# Fitting an Antibody to a Helical Face of Ferredoxin

The binding site on this ferredoxin from Bacteroidota posed a problem of mixed chemistry. Its helices displayed nonpolar side chains among lysines and glutamates, so a binder had to cover greasy surface while compensating any charge it withdrew from water.

Target sequence: MRKLEMRKKVILFCDGNKCSKDNKNNRKMFRGLIKQTEMKGEVEIIKTQCTDNCKCAPVVGFQPDNVWYGEVSEKKIPQLFEEHVAHAKLLNHDNSQ

Starting antibody Fv: VH: EVKLVESGGGLVKPGGSLKLSCAASGFDFANAWMSWVRQTPEKRLEWVVSIFLDVPFDYLDSVKGRFTVSRDNARNILYLQMTSLRSEDTAMYFCARILFYSSRNLYYMYVWGAGTSVTVSS VL: DVLMTQTPLSLPVSLGDQASISCRSSQTLLSDFGNTYLDWFLQKPGQSPKLLIYKASNRASGVPDRFSGSGSGTDFTLKISRVEAEDLGVYYCFQRLHDPRTFGGGTKLEIK

Co-folded model of the target and the binder:
């Protein structure tokens, strides 16, 4: 058994049947934001299966905050990024100034 | 250096059309969040529309169905196609790049062009 | 739409004075996760707007420390501790928590 080195922030995308198409686009937008903000070394993108409540598709989760959203549309992604990806980065890096 | 240069403004009659352009340089345009913002003669600012990758979003309700944002990533040009123009669309139109820096100097930066003027008058 | 109300509409000052500009939103700008999505812009004469303050209280890069922002919820204040000639222009508050994103009507800072 080996301990893996994972990045501190993880974005989890449901890849179940009802989520996969819309979350493909959502992942593309998050990757674009990660690149634009130079956060590639700080964020992991992981695909998961949906929970038993697939009526909430598409589903996206954020760690370590452990916050999950259903019905995520592309128009909400910049705000989710700021709230859960860039915000946590701001708190960690701005305080080290 | 980030540079944004708007063009294509002018005088047009109500019901007419214009296509605005924003030539961009100095950054990875294809992956940038770009927006159009307008300033009325009364100096009010209005967020008109955004685009990220090929996905337009947040159209101002009063322009929805009449304005279309698009981008040409090969030429680094952002467009705003305006149709069915009304006197209330008279404004200076700015293109803007939305940027979040995440390195040790994390801050928000809105880079605006100088604008192009649109006048809708009979 | 979130209404952003700025007061005063015009603020005449003498150089070196303190200036205070108010912005009130019709809905809270505090997210469920403790972020306040209120920015301040300055448009100097003949220029496009430039960011001064983001998230209510954070100065943008290159902004002098005489500018400070405060407030949360629905009531916000921009203060300039010692007004200089380069500070003249129109100040806008801007909210980006609620769709559509909306600006305040502006406050013109001018010499008396």
């Amino acid at each position: 058994m080996r301990k893996l080195e994972m990045r501190k922030k993880v974005i989890l995308f449901c890849d179940g049947n009802k989520c996969s198409k819309d979350n493909k686009n959502n992942r593309k937008m998050f990757r674009g934001l990660i690149k634009q903000t130079e956060m590639k070394g700080e964020v992991e993108i992981i695909k998961t299966q949906c929970t038993d409540n697939c009526k909430c598709a598409p589903v996206v989760g954020f760690q370590p905050d452990n916050v999950w959203y259903g019905e995520v549309s592309e128009k909400k992604i910049p705000q989710l990024f700021e709230e859960h990806v860039a915000h946590a980065k701001l708190l960690n890096h701005d305080n080290s100034q | 250096e980030v540079k944004l240069v708007e063009s294509g403004g002018g005088l047009v009659k109500p019901g007419g059309s214009l296509k605005l352009s924003c030539a961009a340089s100095g950054f990875d345009f294809a992956n940038a969040w770009m927006s159009w913002v307008r300033q009325t003669p009364e100096k009010r600012l209005e967020w008109v529309v955004s685009i990220f990758l090929d996905v337009p979003f947040d159209y101002l309700d009063s322009v929805k169905g009449r304005f279309t944002v698009s981008r040409d990533n090969a030429r680094n040009i952002l467009y705003l196609q305006m149709t069915s123009l009304r006197s209330e669309d008279t404004a200076m139109y700015f293109c803007a790049r939305i940027l979040f820096y995440s390195s040790r100097n994390l801050y928000y930066m809105y880079v605006w062009g100088a604008g192009t003027s649109v006048t809708v008058s009979s | 739409d979130v209404l952003m109300t700025q007061t005063p509409l015009s603020l005449p000052v003498s150089l070196g004075d303190q200036a205070s500009i108010s912005c009130r939103s019709s809905q809270t700008l505090l997210s469920d996760f403790g972020n306040t999505y209120l920015d301040w812009f300055l448009q100097k004469p003949g220029q496009s707007p430039k960011l001064l303050i983001y998230k209510a209280s954070n100065r943008a890069s290159g902004v002098p420390d005489r500018f400070s922002g405060s407030g949360s919820g629905t009531d916000f204040t921009l203060k300039i501790s010692r007004v200089e000639a380069e500070d003249l222009g129109v100040y806008y508050c801007f909210q980006r928590l609620h769709d559509p994103r909306t600006f305040g009507g502006g406050t013109k800072l001018e010499i008396k």

Residues are numbered sequentially along each chain. All structures and outcomes described here were predicted, not measured.

Initially, heavy-chain CDR-H2 lay against target Met29, Gly32 and Leu33, while light-chain CDR-L1 gathered around target Glu83. Each trial edited the current lead, the best design so far.

## Trial 1

According to the prediction, the heavy-chain Phe52Ile variant bound the target better than the starting design, and it became the current lead. In CDR-H2, phenylalanine had covered target Met29, Gly32 and Leu33; isoleucine kept Met29 and Leu33. Heavy-chain Leu53 moved from target Met29 to Gly32, and heavy-chain Asp54 gained a salt bridge to target Lys28, although heavy-chain Asp28 lost one to target Lys35. The smaller hydrophobe may have let the loop settle more favorably.

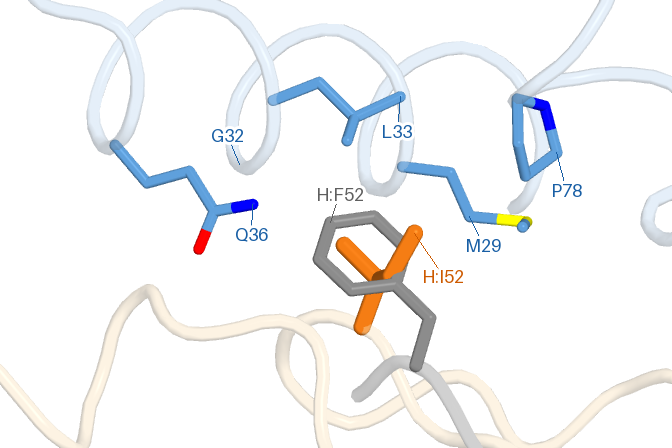
Heavy-chain Phe52Ile, with the old side chain gray, the new one orange, and target Met29, Gly32 and Leu33 blue. Dashes in these pictures mark polar contacts in a single prediction; the description keeps to bonds found in a majority of the models.

## Trial 2

Heavy-chain Asn31Phe, Ile52Val and Phe100Arg together weakened predicted binding and were discarded. The binder shifted, and its Phe31 added contact with target Gln36, but the shorter Val52 only grazed the surface. In CDR-H3, arginine lost phenylalanine's contacts with target Thr37 and Phe81. Lost nonpolar packing plausibly outweighed the gains.

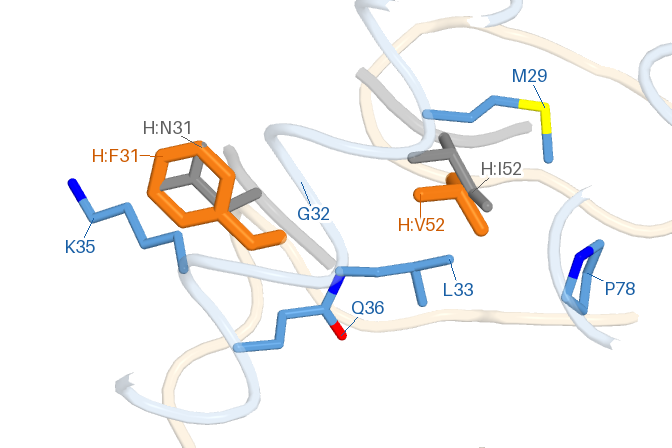
Heavy-chain Ile52Val and Asn31Phe with target Met29, Leu33, Lys35 and Gln36.

## Trial 3

With heavy-chain Phe57Tyr and Phe100Val and light-chain Tyr37Met, predicted affinity was far lower than the current lead's. No reliable arrangement of the complex emerged, leaving only the old contacts as evidence. Heavy-chain Phe57 had rested against target Met29 and Pro78, heavy-chain Phe100 had met target Phe81, and light-chain Tyr37 had hydrogen-bonded to target Glu83. Disturbing any of these could have contributed.

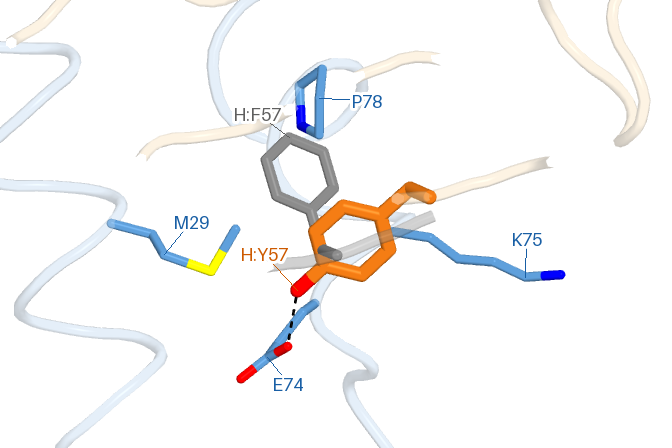
Heavy-chain Phe57Tyr with target Met29, Lys75 and Pro78.

## Trial 4

Relative to the current lead, light-chain Asp99Ser strengthened the modelled association and was kept. This CDR-L3 residue stayed against target Lys75 but gave up its salt bridge to Lys76. The contacts did not explain the gain, although exposed salt bridges often repay little of the cost of desolvating their charges.

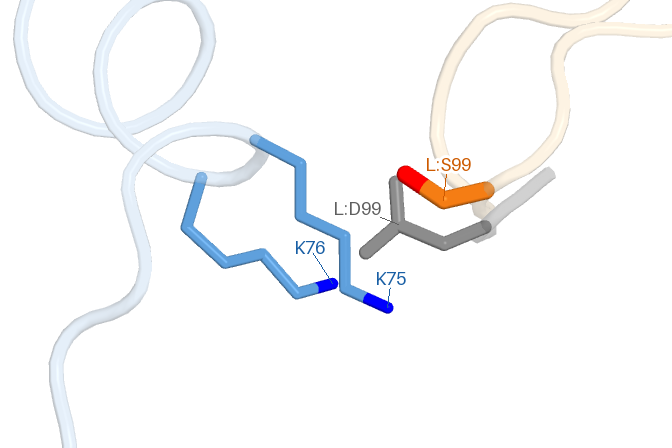
Light-chain Asp99Ser with target Lys75 and Lys76.

## Trial 5

Heavy-chain Arg104Leu with light-chain Tyr54Phe and Ser99Val was predicted to disfavor complex formation. Heavy-chain residue 104 exchanged a faint contact with target Glu38 for another with His93. Light-chain framework residue 54 lost its slight touch on target Leu90, while light-chain Val99 still met target Lys75. All three edits removed polar groups, perhaps without burying enough nonpolar surface in return.

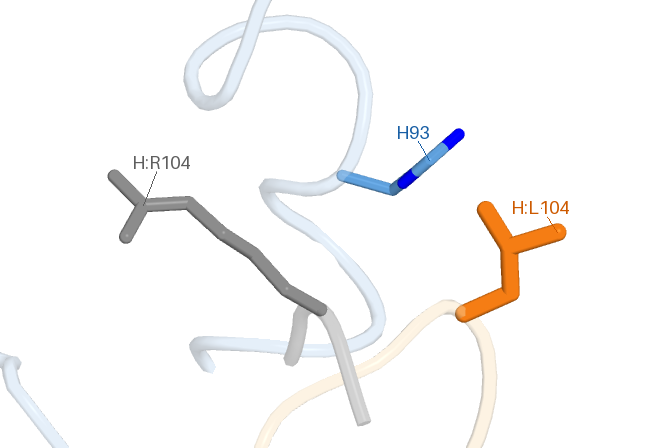
Heavy-chain Arg104Leu with target His93, the old binder laid onto the new pose.

## Trial 6

According to the prediction, the variant with heavy-chain Ile52Val and Tyr108Trp and light-chain Arg101Ile bound worse than the current lead. Valine retained target Met29 and Leu33 this time. Tryptophan, however, lost tyrosine's packing and hydrogen bond with target Glu82, and light-chain residue 101 no longer brushed target Pro78. The loss at Glu82 was a plausible cause, but was not isolated.

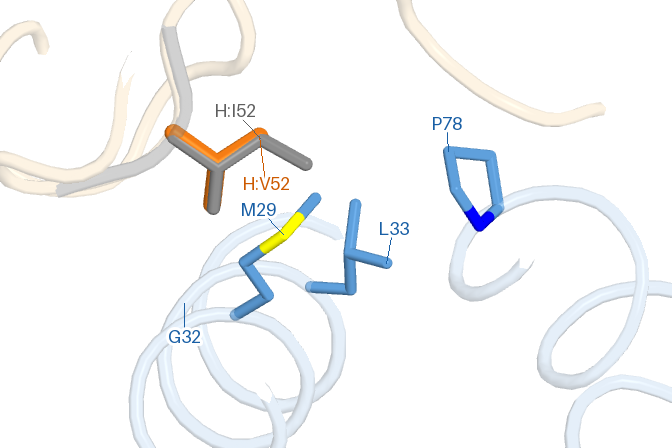
Heavy-chain Ile52Val with target Met29, Gly32 and Leu33.

## Trial 7

Heavy-chain Asn31Arg weakened computed binding. Both side chains lay against target Lys35 from CDR-H1, and no contact was lost. Placing a positive charge beside that lysine may have introduced repulsion.

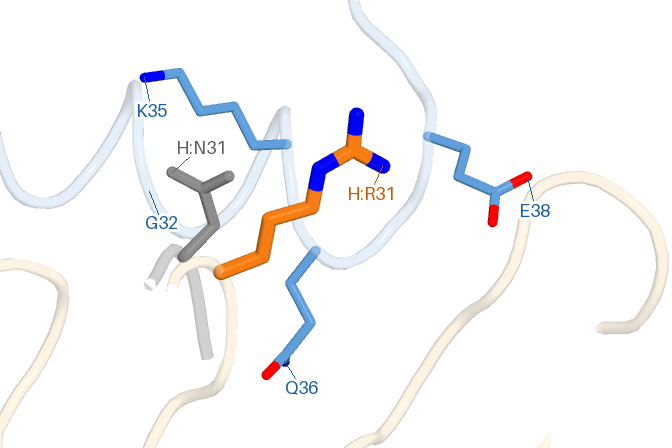
Heavy-chain Asn31Arg with target Lys35, Gln36 and Glu38.

## Trial 8

For heavy-chain Ile52Met and Phe100Asn with light-chain Tyr37Asn, expected affinity was far lower, and the binder could not be placed reliably. Small amides replaced the rings that had met target Phe81 and Glu83, while flexible methionine replaced the branched residue at target Met29 and Leu33. As in Trial 3, both rings were removed together, suggesting that at least one mattered.

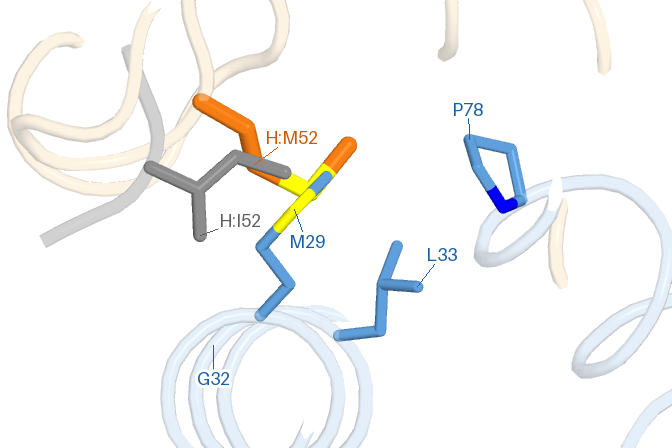
Heavy-chain Ile52Met with target Met29, Gly32 and Leu33.

## Trial 9

Relative to the current lead, light-chain Ser31Lys greatly weakened the predicted association. The CDR-L1 serine had hydrogen-bonded to target Glu83. Lysine might seem a natural partner for glutamate, yet the variant had no dependable binding geometry. The position probably needed a short hydrogen-bond donor and could not accommodate a long one.

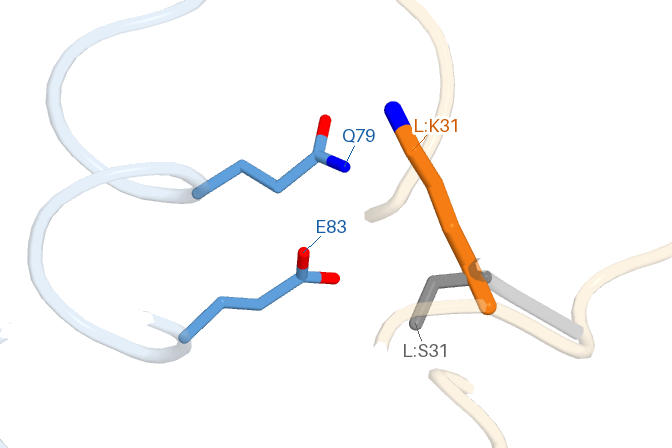
Light-chain Ser31Lys, laid onto the earlier design's pose, with target Gln79 and Glu83.

## Trial 10

Light-chain Ser57Arg was predicted to leave complex formation essentially unaffected and was not kept. Neither residue at this CDR-L2 position made lasting contact with the target, so the added charge apparently found no partner.

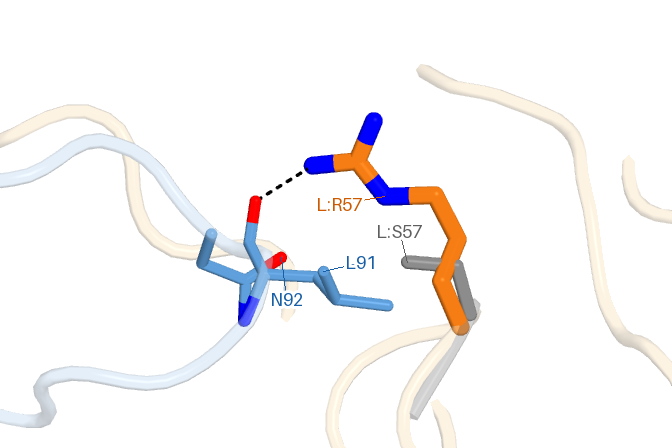
Light-chain Ser57Arg with target Leu91 and Asn92.

## Trial 11

The variant with heavy-chain Tyr108Arg and light-chain Tyr37Trp and Ser99Ala was predicted to bind worse than the current lead. Arginine replaced tyrosine's packing and hydrogen bond at target Glu82 with a salt bridge. Tryptophan preserved the hydrogen bond to target Glu83 but lost Gln79, and alanine stayed against target Lys75. These reasonable-looking contacts did not clearly explain the decline.

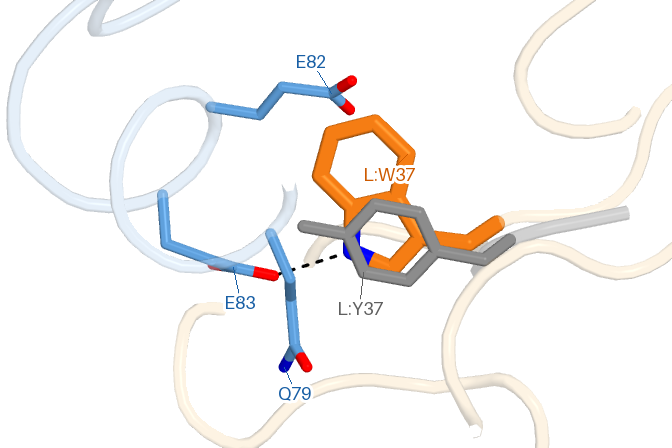
Light-chain Tyr37Trp with target Gln79, Glu82 and Glu83.

## Trial 12

Heavy-chain Asp58Leu, Arg97Tyr and Tyr107Leu left modelled binding about unchanged and were not adopted. Heavy-chain Leu58 made fuller contact with target Lys75 and the new tyrosine grazed target Gln36, while heavy-chain residue 107 lost target Leu90. Small gains and losses may have cancelled.

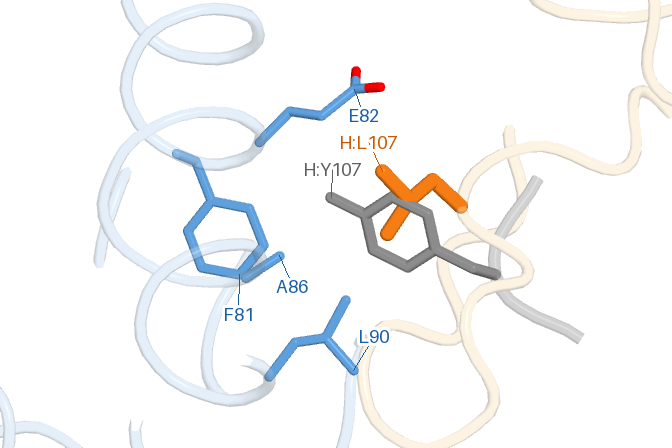
Heavy-chain Tyr107Leu with target Glu82, Ala86 and Leu90.

## Trial 13

With heavy-chain Trp33Tyr, Leu53Glu and Tyr101Pro, predicted affinity was higher, and the variant became the current lead. In CDR-H1, tyrosine kept tryptophan's contacts with target Pro78 and Gln36 and added Leu33. Glutamate, like leucine, lay against target Lys28 and Gly32, but also hydrogen-bonded to the Gly32 backbone; its charge may have suited the lysine.

Proline gave up target Glu38 and possibly reshaped CDR-H3. The binder shifted, bringing heavy-chain Arg104 against Glu38 and letting heavy-chain Ser102 hydrogen-bond to the backbone of target Thr37. No edit could be credited alone.

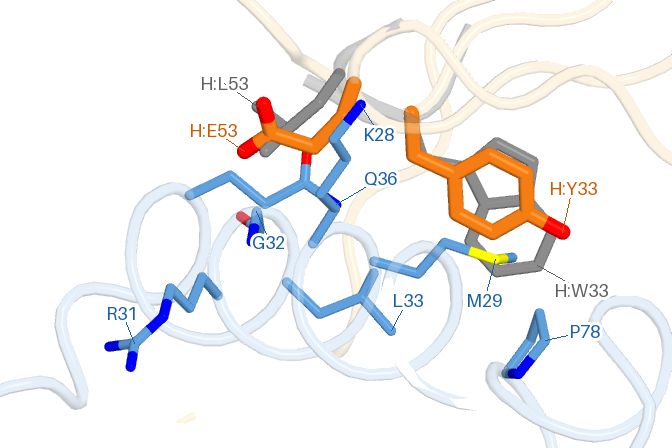
Heavy-chain Trp33Tyr and Leu53Glu with target Lys28, Gly32, Leu33 and Pro78.

## Trial 14

Relative to the current lead, heavy-chain Leu106His did not appreciably alter the computed association and was set aside. This CDR-H3 position had touched the target in the starting design, but neither side chain now engaged it steadily, which probably explained the tolerance.

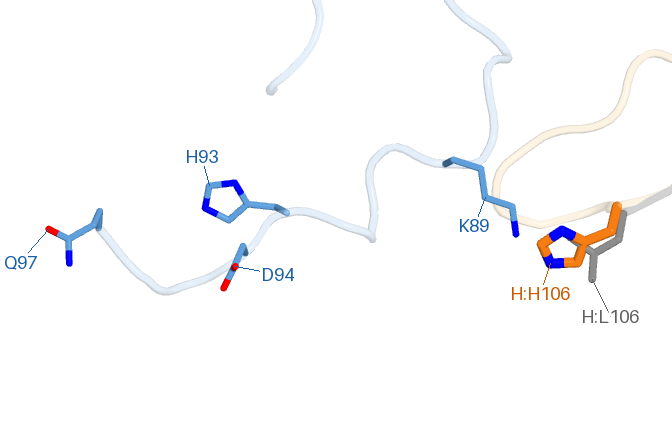
Heavy-chain Leu106His with target Lys89 and His93.

## Trial 15

Heavy-chain Ser103Arg and Tyr110Phe with light-chain Asn35Tyr were predicted to favor complex formation, and all were carried forward. Arginine turned a hydrogen bond with target Glu42 into a salt bridge. Light-chain Tyr35 lay across target Glu82 and Glu83, where asparagine had scarcely reached Glu83. Heavy-chain residue 110 remained out of steady contact, making the other two edits the likelier contributors, though neither was tested alone.

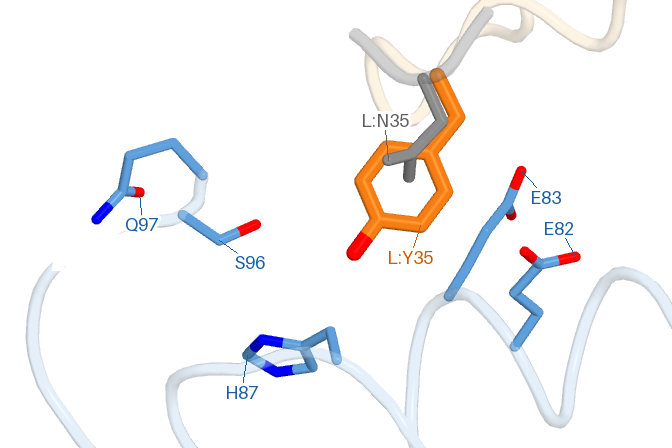
Light-chain Asn35Tyr with target Glu82, Glu83 and His87.

## Trial 16

According to the prediction, the variant with heavy-chain Phe100His and light-chain Tyr35Asp and Arg96Asn bound far worse than the current lead. Histidine kept target Phe81 and hydrogen-bonded to Glu82, but lost phenylalanine's contacts with Leu33 and Pro78. Aspartate put negative charge beside target Glu83, and asparagine abolished a salt bridge to target Glu82. Poorer packing and poorer charge matching probably compounded each other.

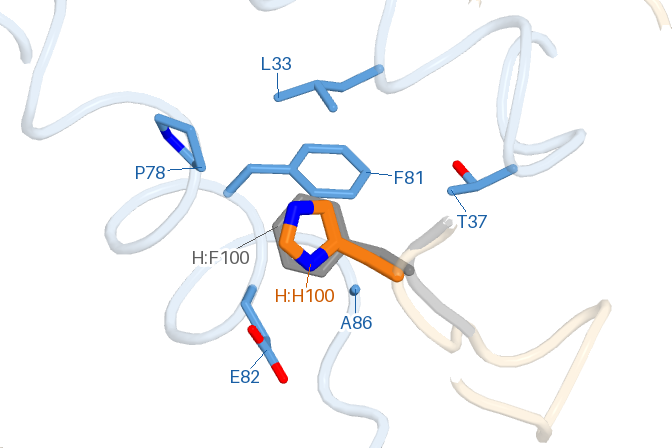
Heavy-chain Phe100His with target Leu33, Pro78, Phe81 and Glu82.

## Trial 17

Light-chain Phe33Tyr left predicted binding about unchanged and was not retained. The CDR-L1 ring still met target Glu83, His84 and His87, and gained hydrogen bonds to His87 and the Glu83 backbone. Those bonds may merely have replaced ones the partners would otherwise make with water.

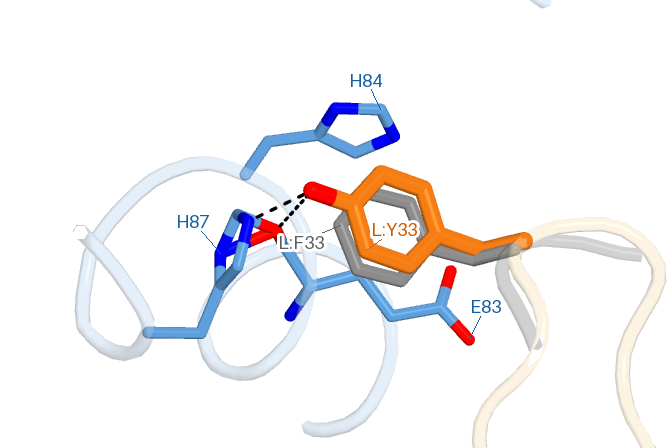
Light-chain Phe33Tyr with target Glu83, His84 and His87.

## The final design

The best design came from Trial 15 and was predicted to bind far better than the start. It carried heavy-chain Trp33Tyr, Phe52Ile, Leu53Glu, Tyr101Pro, Ser103Arg and Tyr110Phe, with light-chain Asn35Tyr and Asp99Ser.

Final sequence: VH: EVKLVESGGGLVKPGGSLKLSCAASGFDFANAYMSWVRQTPEKRLEWVVSIIEDVPFDYLDSVKGRFTVSRDNARNILYLQMTSLRSEDTAMYFCARILFPSRRNLYYMFVWGAGTSVTVSS VL: DVLMTQTPLSLPVSLGDQASISCRSSQTLLSDFGYTYLDWFLQKPGQSPKLLIYKASNRASGVPDRFSGSGSGTDFTLKISRVEAEDLGVYYCFQRLHSPRTFGGGTKLEIK

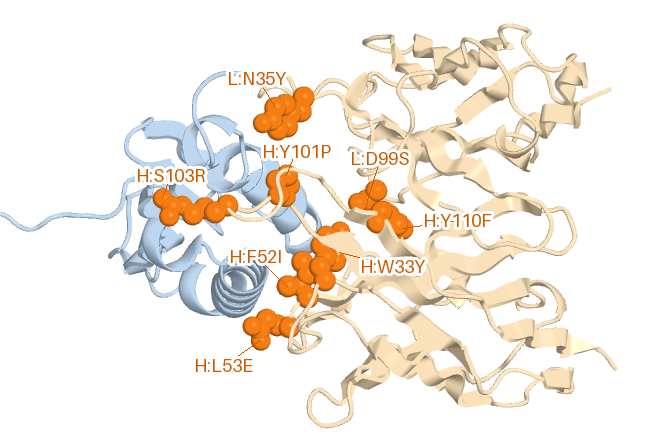
The final complex, with the target pale blue, the binder pale orange, and side chains that differ from the start as orange spheres.

## What this target wants from a binder

Over target Met29, Leu33, Pro78 and Phe81, the predictions favored compact, nonpolar isoleucine at heavy-chain 52, surrounded by aromatic heavy-chain Tyr33, Phe57 and Phe100. At the rim they favored complementary charges: heavy-chain Glu53 and Asp54 by target Lys28, and heavy-chain Arg103 and Arg104 by target Glu42 and Glu38.

Around target Glu82 and Glu83, the favored light chain supplied hydrogen bonds from small Ser31 and aromatic Tyr37, ring packing from Phe33 and Tyr35, and salt bridges from Lys55 and Arg96. Serine was preferred to aspartate at light-chain 99.

The predictions argued against long, positive side chains at position 31 of either chain. Less certainly, because the edits came in groups, they disfavored replacing heavy-chain Phe100 or Tyr108 or light-chain Tyr37 or Arg96, and placing an acid beside target Glu83. An added hydrogen bond or salt bridge did not by itself guarantee better predicted binding.